# Designing a minibinder for a helical face of a pyrophosphokinase

The chemical problem at this site is to cover a nonpolar patch bordered by charge. The target, 2-amino-4-hydroxy-6-hydroxymethyldihydropteridine pyrophosphokinase from Sphingomonadales, presents alanines and larger hydrophobic side chains on its helices, with arginines and an aspartate around them. A binder must exclude water from the middle without stranding polar groups at the edge. Every structure and binding outcome here is computed, not measured.

Target sequence: MPHPHHGRPAHVVRAALIALDLCTLPVTAAAPIMASAPVGPSRRRYANCAALIETTLCPDALLDRLHAIEASFGRNRLGQRWRARTLDLDIILWSGGIHRTRRLTIPHPAYAGRDFVLGPALRIAPHWRDPKTCLCVKHAHARLTRRARLPKAPPPHA

Starting binder, 70 residues: QSEAERALDRFAADFDFPPDSPFVRRTKRLIRANPGDPDVYEALKIFLYNLYLANGGDPADFDAYWRDLQ

Predicted starting complex, target first:
Amino acid sequence: MPHPHHGRPAHVVRAALIALDLCTLPVTAAAPIMASAPVGPSRRRYANCAALIETTLCPDALLDRLHAIEASFGRNRLGQRWRARTLDLDIILWSGGIHRTRRLTIPHPAYAGRDFVLGPALRIAPHWRDPKTCLCVKHAHARLTRRARLPKAPPPHA
Amino acid sequence: QSEAERALDRFAADFDFPPDSPFVRRTKRLIRANPGDPDVYEALKIFLYNLYLANGGDPADFDAYWRDLQ
């Protein structure tokens, strides 16, 4: 079972998972929510998760529903759009295969290079096969992390 | 009855959702299973905001409307 996380970004992600379920996009599996410490000059904290949802919506209609949820998290008390996103919902893979429109590309074009996507996805769908590469999530993750695990060059110190 | 349940009931009345509808019953079960859960409360607010907009609600008025539901 995932451990509860007390940071605001993790609460946003959990609220989003519940909102998906209420909006008739039932979450059938969710990875543990992974929070990060603040890094860099922004000092912004992040939380990441991957979820499986079940829907009969076509990909562009699903995208519209996800955008409505994102917008709900981004609005201030006057209904104006926030300058920075609080929640980012991306479609990574789809059981229908490949989808390509001006608005949406599935498989997501950058997912295989992002550990913050593949790591959580590995937890819930390790065998889900990419229809373009024929690699499953487990293989894509192993490929990504193998490069990160290469030995560092010998120390340059004399 | 929690604030979340009270808000849901009043919203349903305002927008003519039957109190025994599958949406209302399912949502009440979720609220009751998670008493005092701020993430459930936030998710409910987001869900009802989207229904409010879909039924012609003015986004500028939602915060006041939400406050009056409780």

The binder's third helix lies across the patch, while its second reaches the target's Asp21 and Leu22. Each variant carries substitutions in the incumbent, the best binder so far, and is compared with it.

## The helical face and its rim

Ala43Pro decreases predicted affinity. The binder's Ala43 sits in helix 3 against the target's Ile18 and Ala19, and with proline the complex can no longer be modelled reliably. Proline lacks the amide hydrogen that a helix needs, so it probably distorts the main binding element.

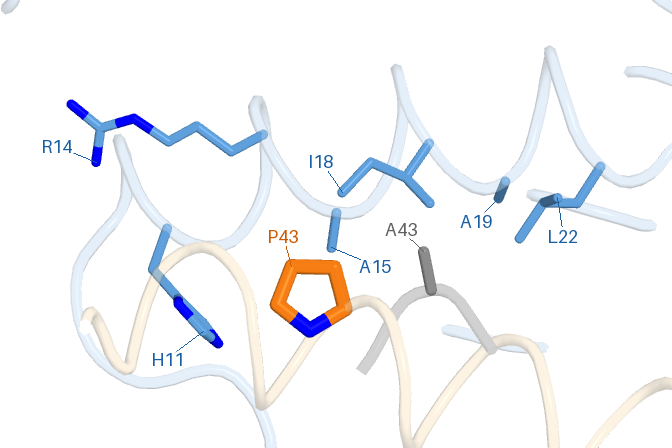
Ala43Pro near the target's Ile18 and Ala19, with the old side chain gray, the new one orange and target residues blue. Each close-up shows one of several predicted models, with close polar atoms joined by dashes; some don't hold up in repeat predictions, and the text doesn't count them.

With Ala43Ser/Asn50Gln, predicted affinity decreases and the binding mode is uncertain. Serine brings a hydroxyl to a nonpolar contact, while glutamine lengthens the side chain that hydrogen-bonds to the target's Ser72. Either could be responsible.

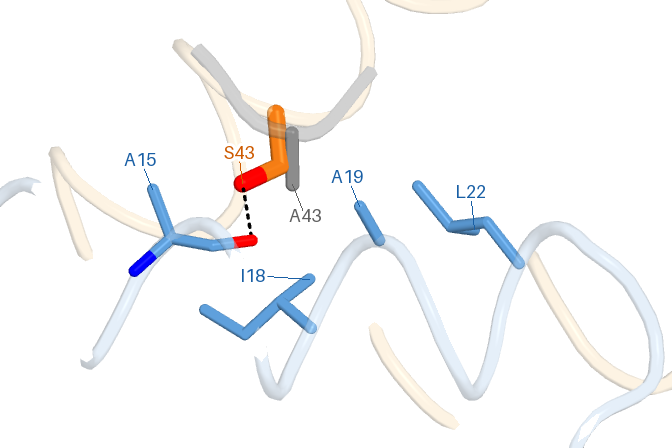
Ala43Ser beside the target's Ala15, Ile18, Ala19 and Leu22.

Arg26Ile brings a decrease in predicted affinity. The arginine, on helix 2, forms a salt bridge with the target's Asp21 and a hydrogen bond to its backbone. Isoleucine can do neither, which may be why no dependable arrangement emerges.

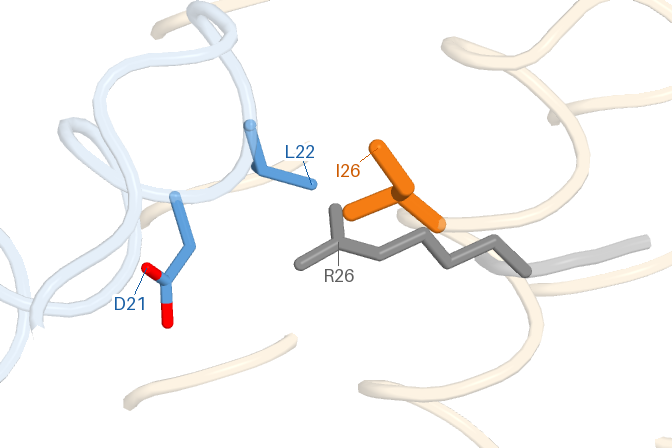
Arg26Ile with the target's Asp21 and Leu22.

For Thr27Tyr/Asp39Tyr, predicted affinity decreases, and the binder's placement is unresolved. The binder's Thr27 rests on the target's Leu22. Its Asp39 lies against the target's Ala15, hydrogen-bonds to His11 and pairs with Arg14. The tyrosines add bulk at both places and remove that charge pair, but their effects cannot be separated.

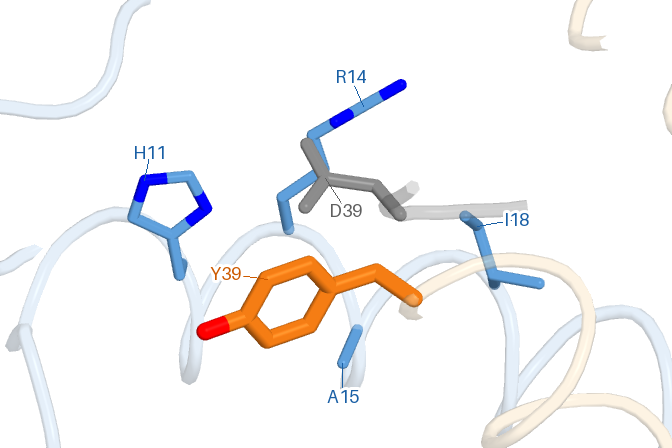
Asp39Tyr among the target's His11, Arg14, Ala15 and Ile18.

## The nonpolar centre

Leu30Ala/Ile46Leu decreases predicted affinity, leaving no trustworthy complex. The binder's Leu30 only grazes the target's Ile18 and Leu22, whereas its Ile46 sits against Ser72 and Phe73. Alanine could weaken helix 2 packing, or leucine's shifted branch point could spoil the fit of helix 3.

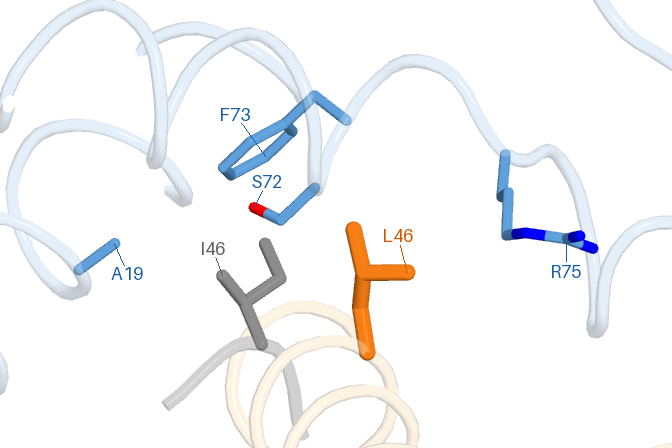
Ile46Leu facing the target's Ala19, Ser72, Phe73 and Arg75.

Glu42Lys/Phe47Leu gives a decrease in predicted affinity, with the docking left in doubt. The glutamate contacts the target's Ala15, and the phenylalanine covers its Leu22 and Cys23. Lysine may be unwelcome on an arginine-bearing face, or leucine may be a poor shape for the space the ring leaves. The original binder remains the incumbent.

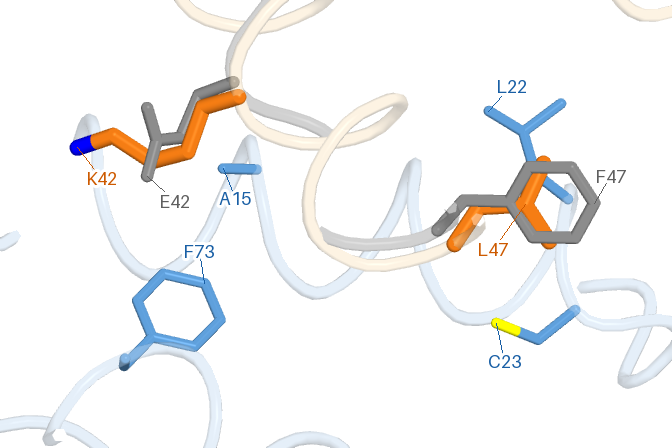
Glu42Lys and Phe47Leu with the target's Ala15, Leu22, Cys23 and Phe73.

With Ile46Val/Phe47Met, predicted affinity increases greatly. Valine keeps the contacts with the target's Ser72 and Phe73 and adds Ala19, while methionine takes over the ring's contacts with Leu22 and Cys23. A smaller branched residue beside a flexible one plausibly lets helix 3 settle more snugly. The credit belongs to the pair, and this variant becomes the incumbent.

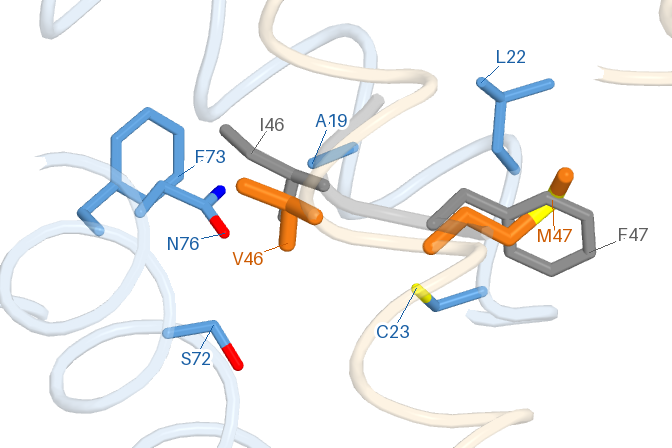
Ile46Val and Phe47Met against the target's Ala19, Leu22, Cys23, Ser72 and Phe73.

## The margins and their neighbours

Ala60Ile/Asp63Glu, in helix 4, decreases predicted affinity. The alanine brushes the target's Arg75, but isoleucine finds no lasting partner. Glutamate keeps the aspartate's contact with the target's Leu78 and also reaches Arg77. These small shifts do not explain the result.

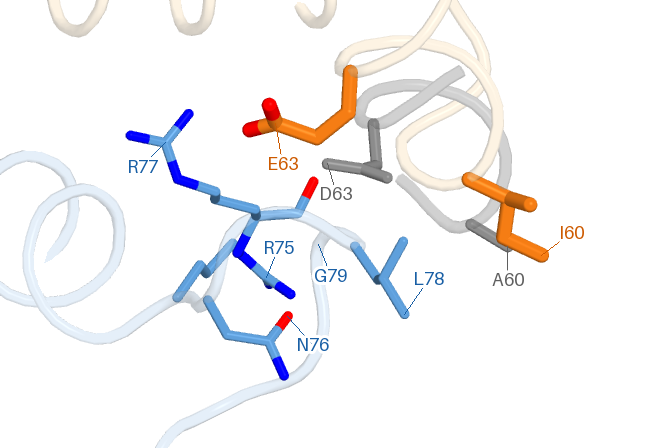
Asp63Glu and Ala60Ile by the target loop containing Arg75, Arg77 and Leu78.

Asp39Glu/Val46Met causes a large decrease in predicted affinity, and the model no longer settles on an interface. Both side chains grow longer. Glutamate preserves the charge facing the target's Arg14 but may displace it, while methionine may overfill valine's place between the target's Ala19, Ser72 and Phe73.

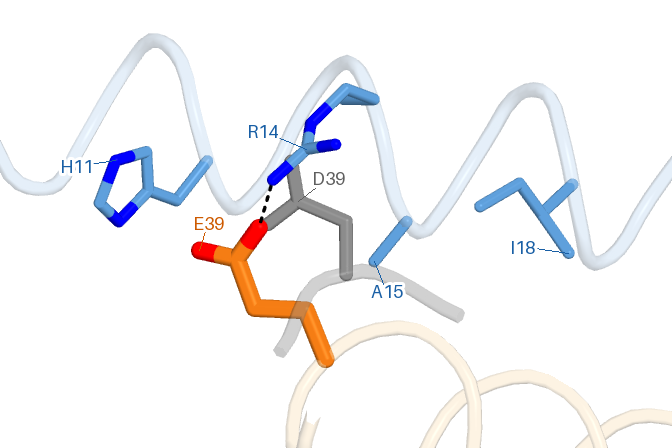
Asp39Glu near the target's His11, Arg14, Ala15 and Ile18.

For Asn50Tyr, predicted affinity decreases. The hydrogen bond to the target's Ser72 disappears, and tyrosine instead lies along the target's Arg65 and Ala68, hydrogen-bonding to the arginine. The short polar link to Ser72 appears to be worth more than these replacements.

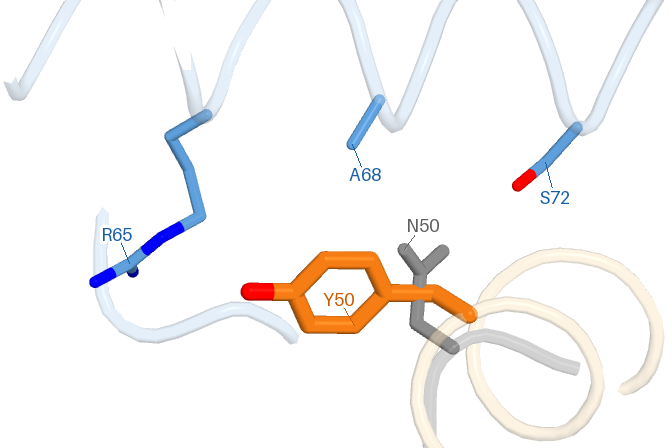
Asn50Tyr with the target's Arg65, Ala68 and Ser72.

Asp37Ile/Lys45Asn decreases predicted affinity sharply and leaves the binding geometry undefined. Asp37, in a binder loop, forms a salt bridge with the target's Arg14, and the binder's Lys45 reaches the target's Asn76 and hydrogen-bonds to its backbone. Isoleucine has no charge and asparagine has less reach, so both edges may loosen together.

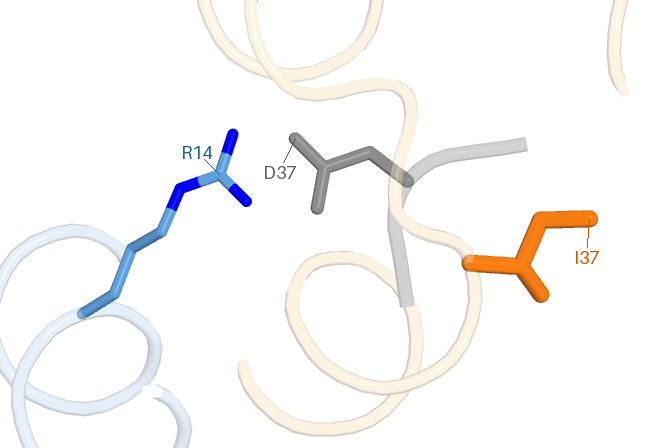
Asp37Ile beside the target's Arg14.

## Around the target's Leu22 and Phe73

Leu30Val increases predicted affinity and is carried forward. Like leucine, valine contacts the target's Leu22, and the binder's Arg26 now gains a hydrogen bond to that residue's backbone. A modest trim may let helix 2 approach more closely while retaining nonpolar surface that alanine would lack.

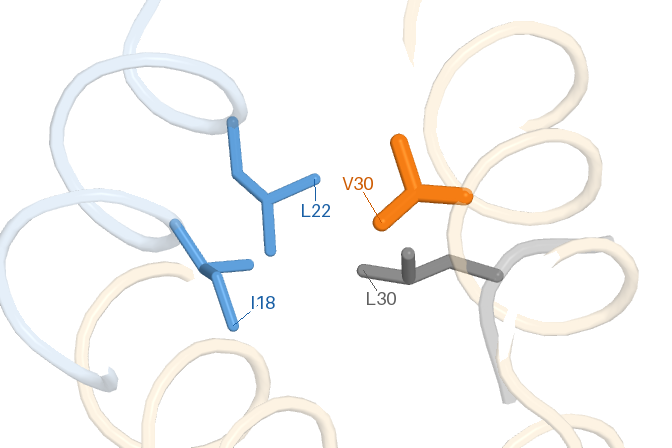
Leu30Val next to the target's Ile18 and Leu22.

With Val46Leu, predicted affinity decreases steeply. Valine's fit against the target's Ala19, Ser72 and Phe73 gives way to an unreliable model. This single substitution suggests that hydrophobicity is not enough here. Isoleucine and valine, both accommodated, branch at the beta carbon, whereas leucine and methionine carry their bulk farther out.

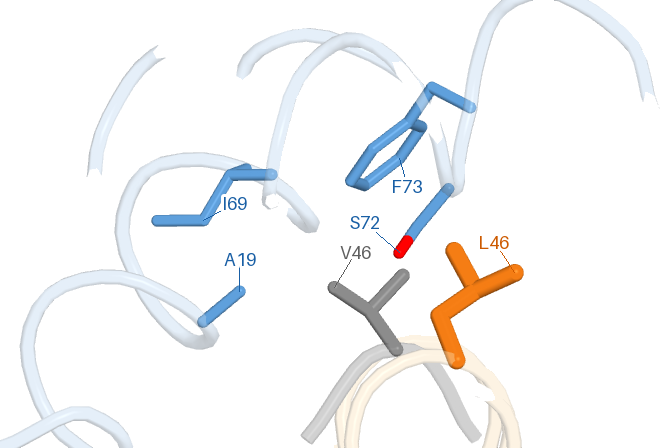
Val46Leu facing the target's Ala19, Ile69, Ser72 and Phe73.

Phe23Glu/Lys45Arg yields an increase in predicted affinity and becomes the incumbent. Binder position 23, which initially touched the target's Thr24, now has no persistent contact as either residue. Lys45 by this stage only skims the target's Asn76, whereas arginine hydrogen-bonds to the backbone of the target's Ser72. That bond may help, as may making an unengaged side chain polar, but neither is isolated. The gain comes although the new arginine approaches the target's like-charged Arg75 and the binder's Arg26 loses its bond to Leu22.

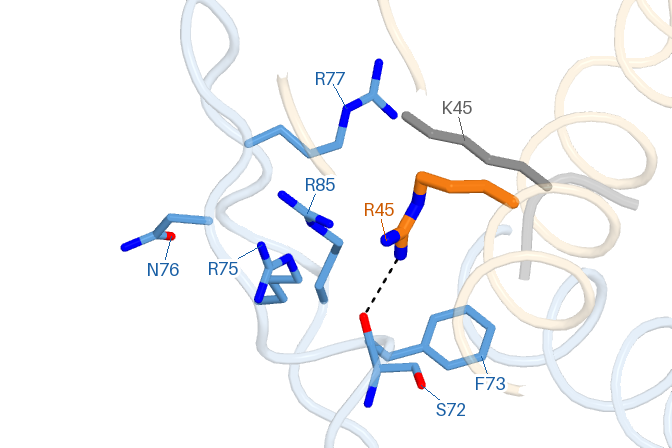
Lys45Arg near the target's Ser72, Phe73, Arg75 and Asn76.

## The target's flanking arginines

Asp39Glu/Ala60Leu decreases predicted affinity. Glutamate reproduces the aspartate's interactions with the target's His11, Arg14 and Ala15, and neither alanine nor leucine at binder position 60 engages the target steadily, so the contacts offer no explanation. Because glutamate can be accommodated, methionine is the likelier culprit in Asp39Glu/Val46Met, though the backgrounds differ.

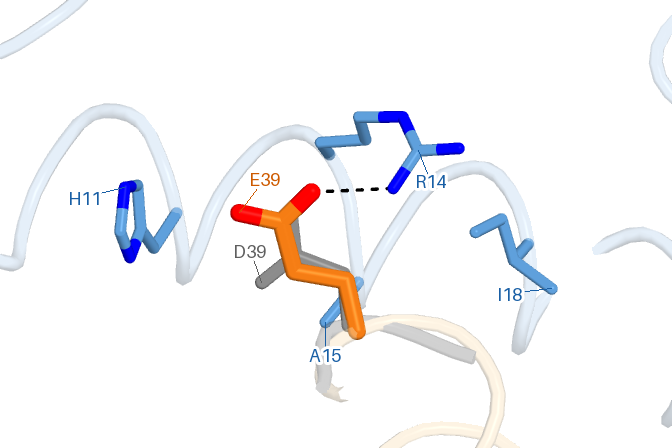
Asp39Glu alongside the target's His11, Arg14 and Ala15.

Phe62Glu produces a large decrease in predicted affinity. Phenylalanine makes only glancing contact with the target's Arg75, whereas glutamate lies against it and forms a salt bridge. The binder's Arg45 is no longer close to that arginine, but the backbone hydrogen bond from the binder's Pro59 to it is lost. The ring may support helix 4 within the binder's own fold, a role that a new ion pair would not replace.

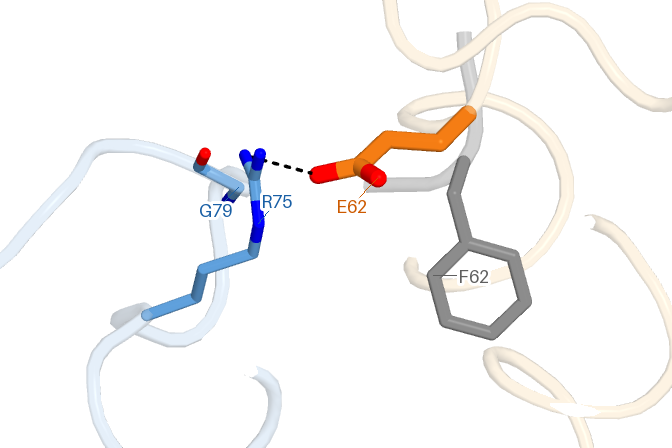
Phe62Glu with the target's Arg75 and Gly79.

## The interface as a whole

The best design carries Phe23Glu/Leu30Val/Lys45Arg/Ile46Val/Phe47Met. Its predicted affinity is greatly increased over the start, and its interface is modelled with confidence.

Final binder: QSEAERALDRFAADFDFPPDSPEVRRTKRVIRANPGDPDVYEALRVMLYNLYLANGGDPADFDAYWRDLQ

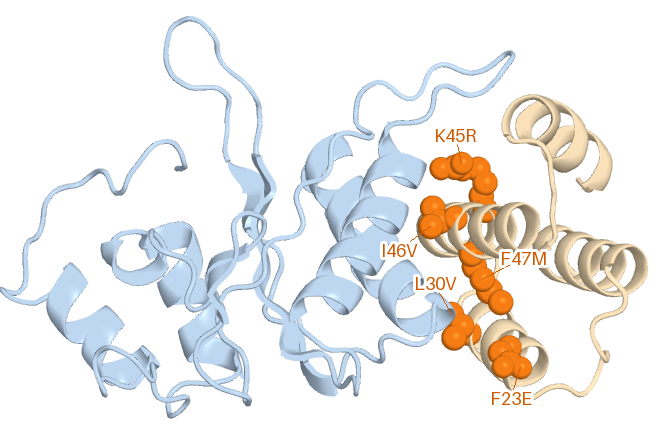
The final complex, with the target pale blue, the binder pale orange and side chains that differ from the start as orange spheres.

The predictions favor a compact nonpolar centre. On the binder, that means alanine at 43 against the target's Ile18 and Ala19, valine at 46 against Ala19, Ser72 and Phe73, and its companion methionine at 47 over Leu22 and Cys23. Thr27 and Val30 of the binder complete the cover of Leu22.

Around this centre they favor matched polar groups. The binder's Arg26 pairs with the target's Asp21, and its Asp37 and Asp39 with Arg14. Its Asn50 and Arg45 hydrogen-bond to the target's Ser72, while its Tyr49, Asp63 and Pro59 backbone hold Arg75. Several of these roles rest only on modelled contacts or paired substitutions.

The predictions argue against proline at binder position 43, longer-reaching side chains at 46, tyrosine at 50 and stripping charged partners from the rim. They also favor keeping Phe62, since an added salt bridge can evidently cost more than it brings.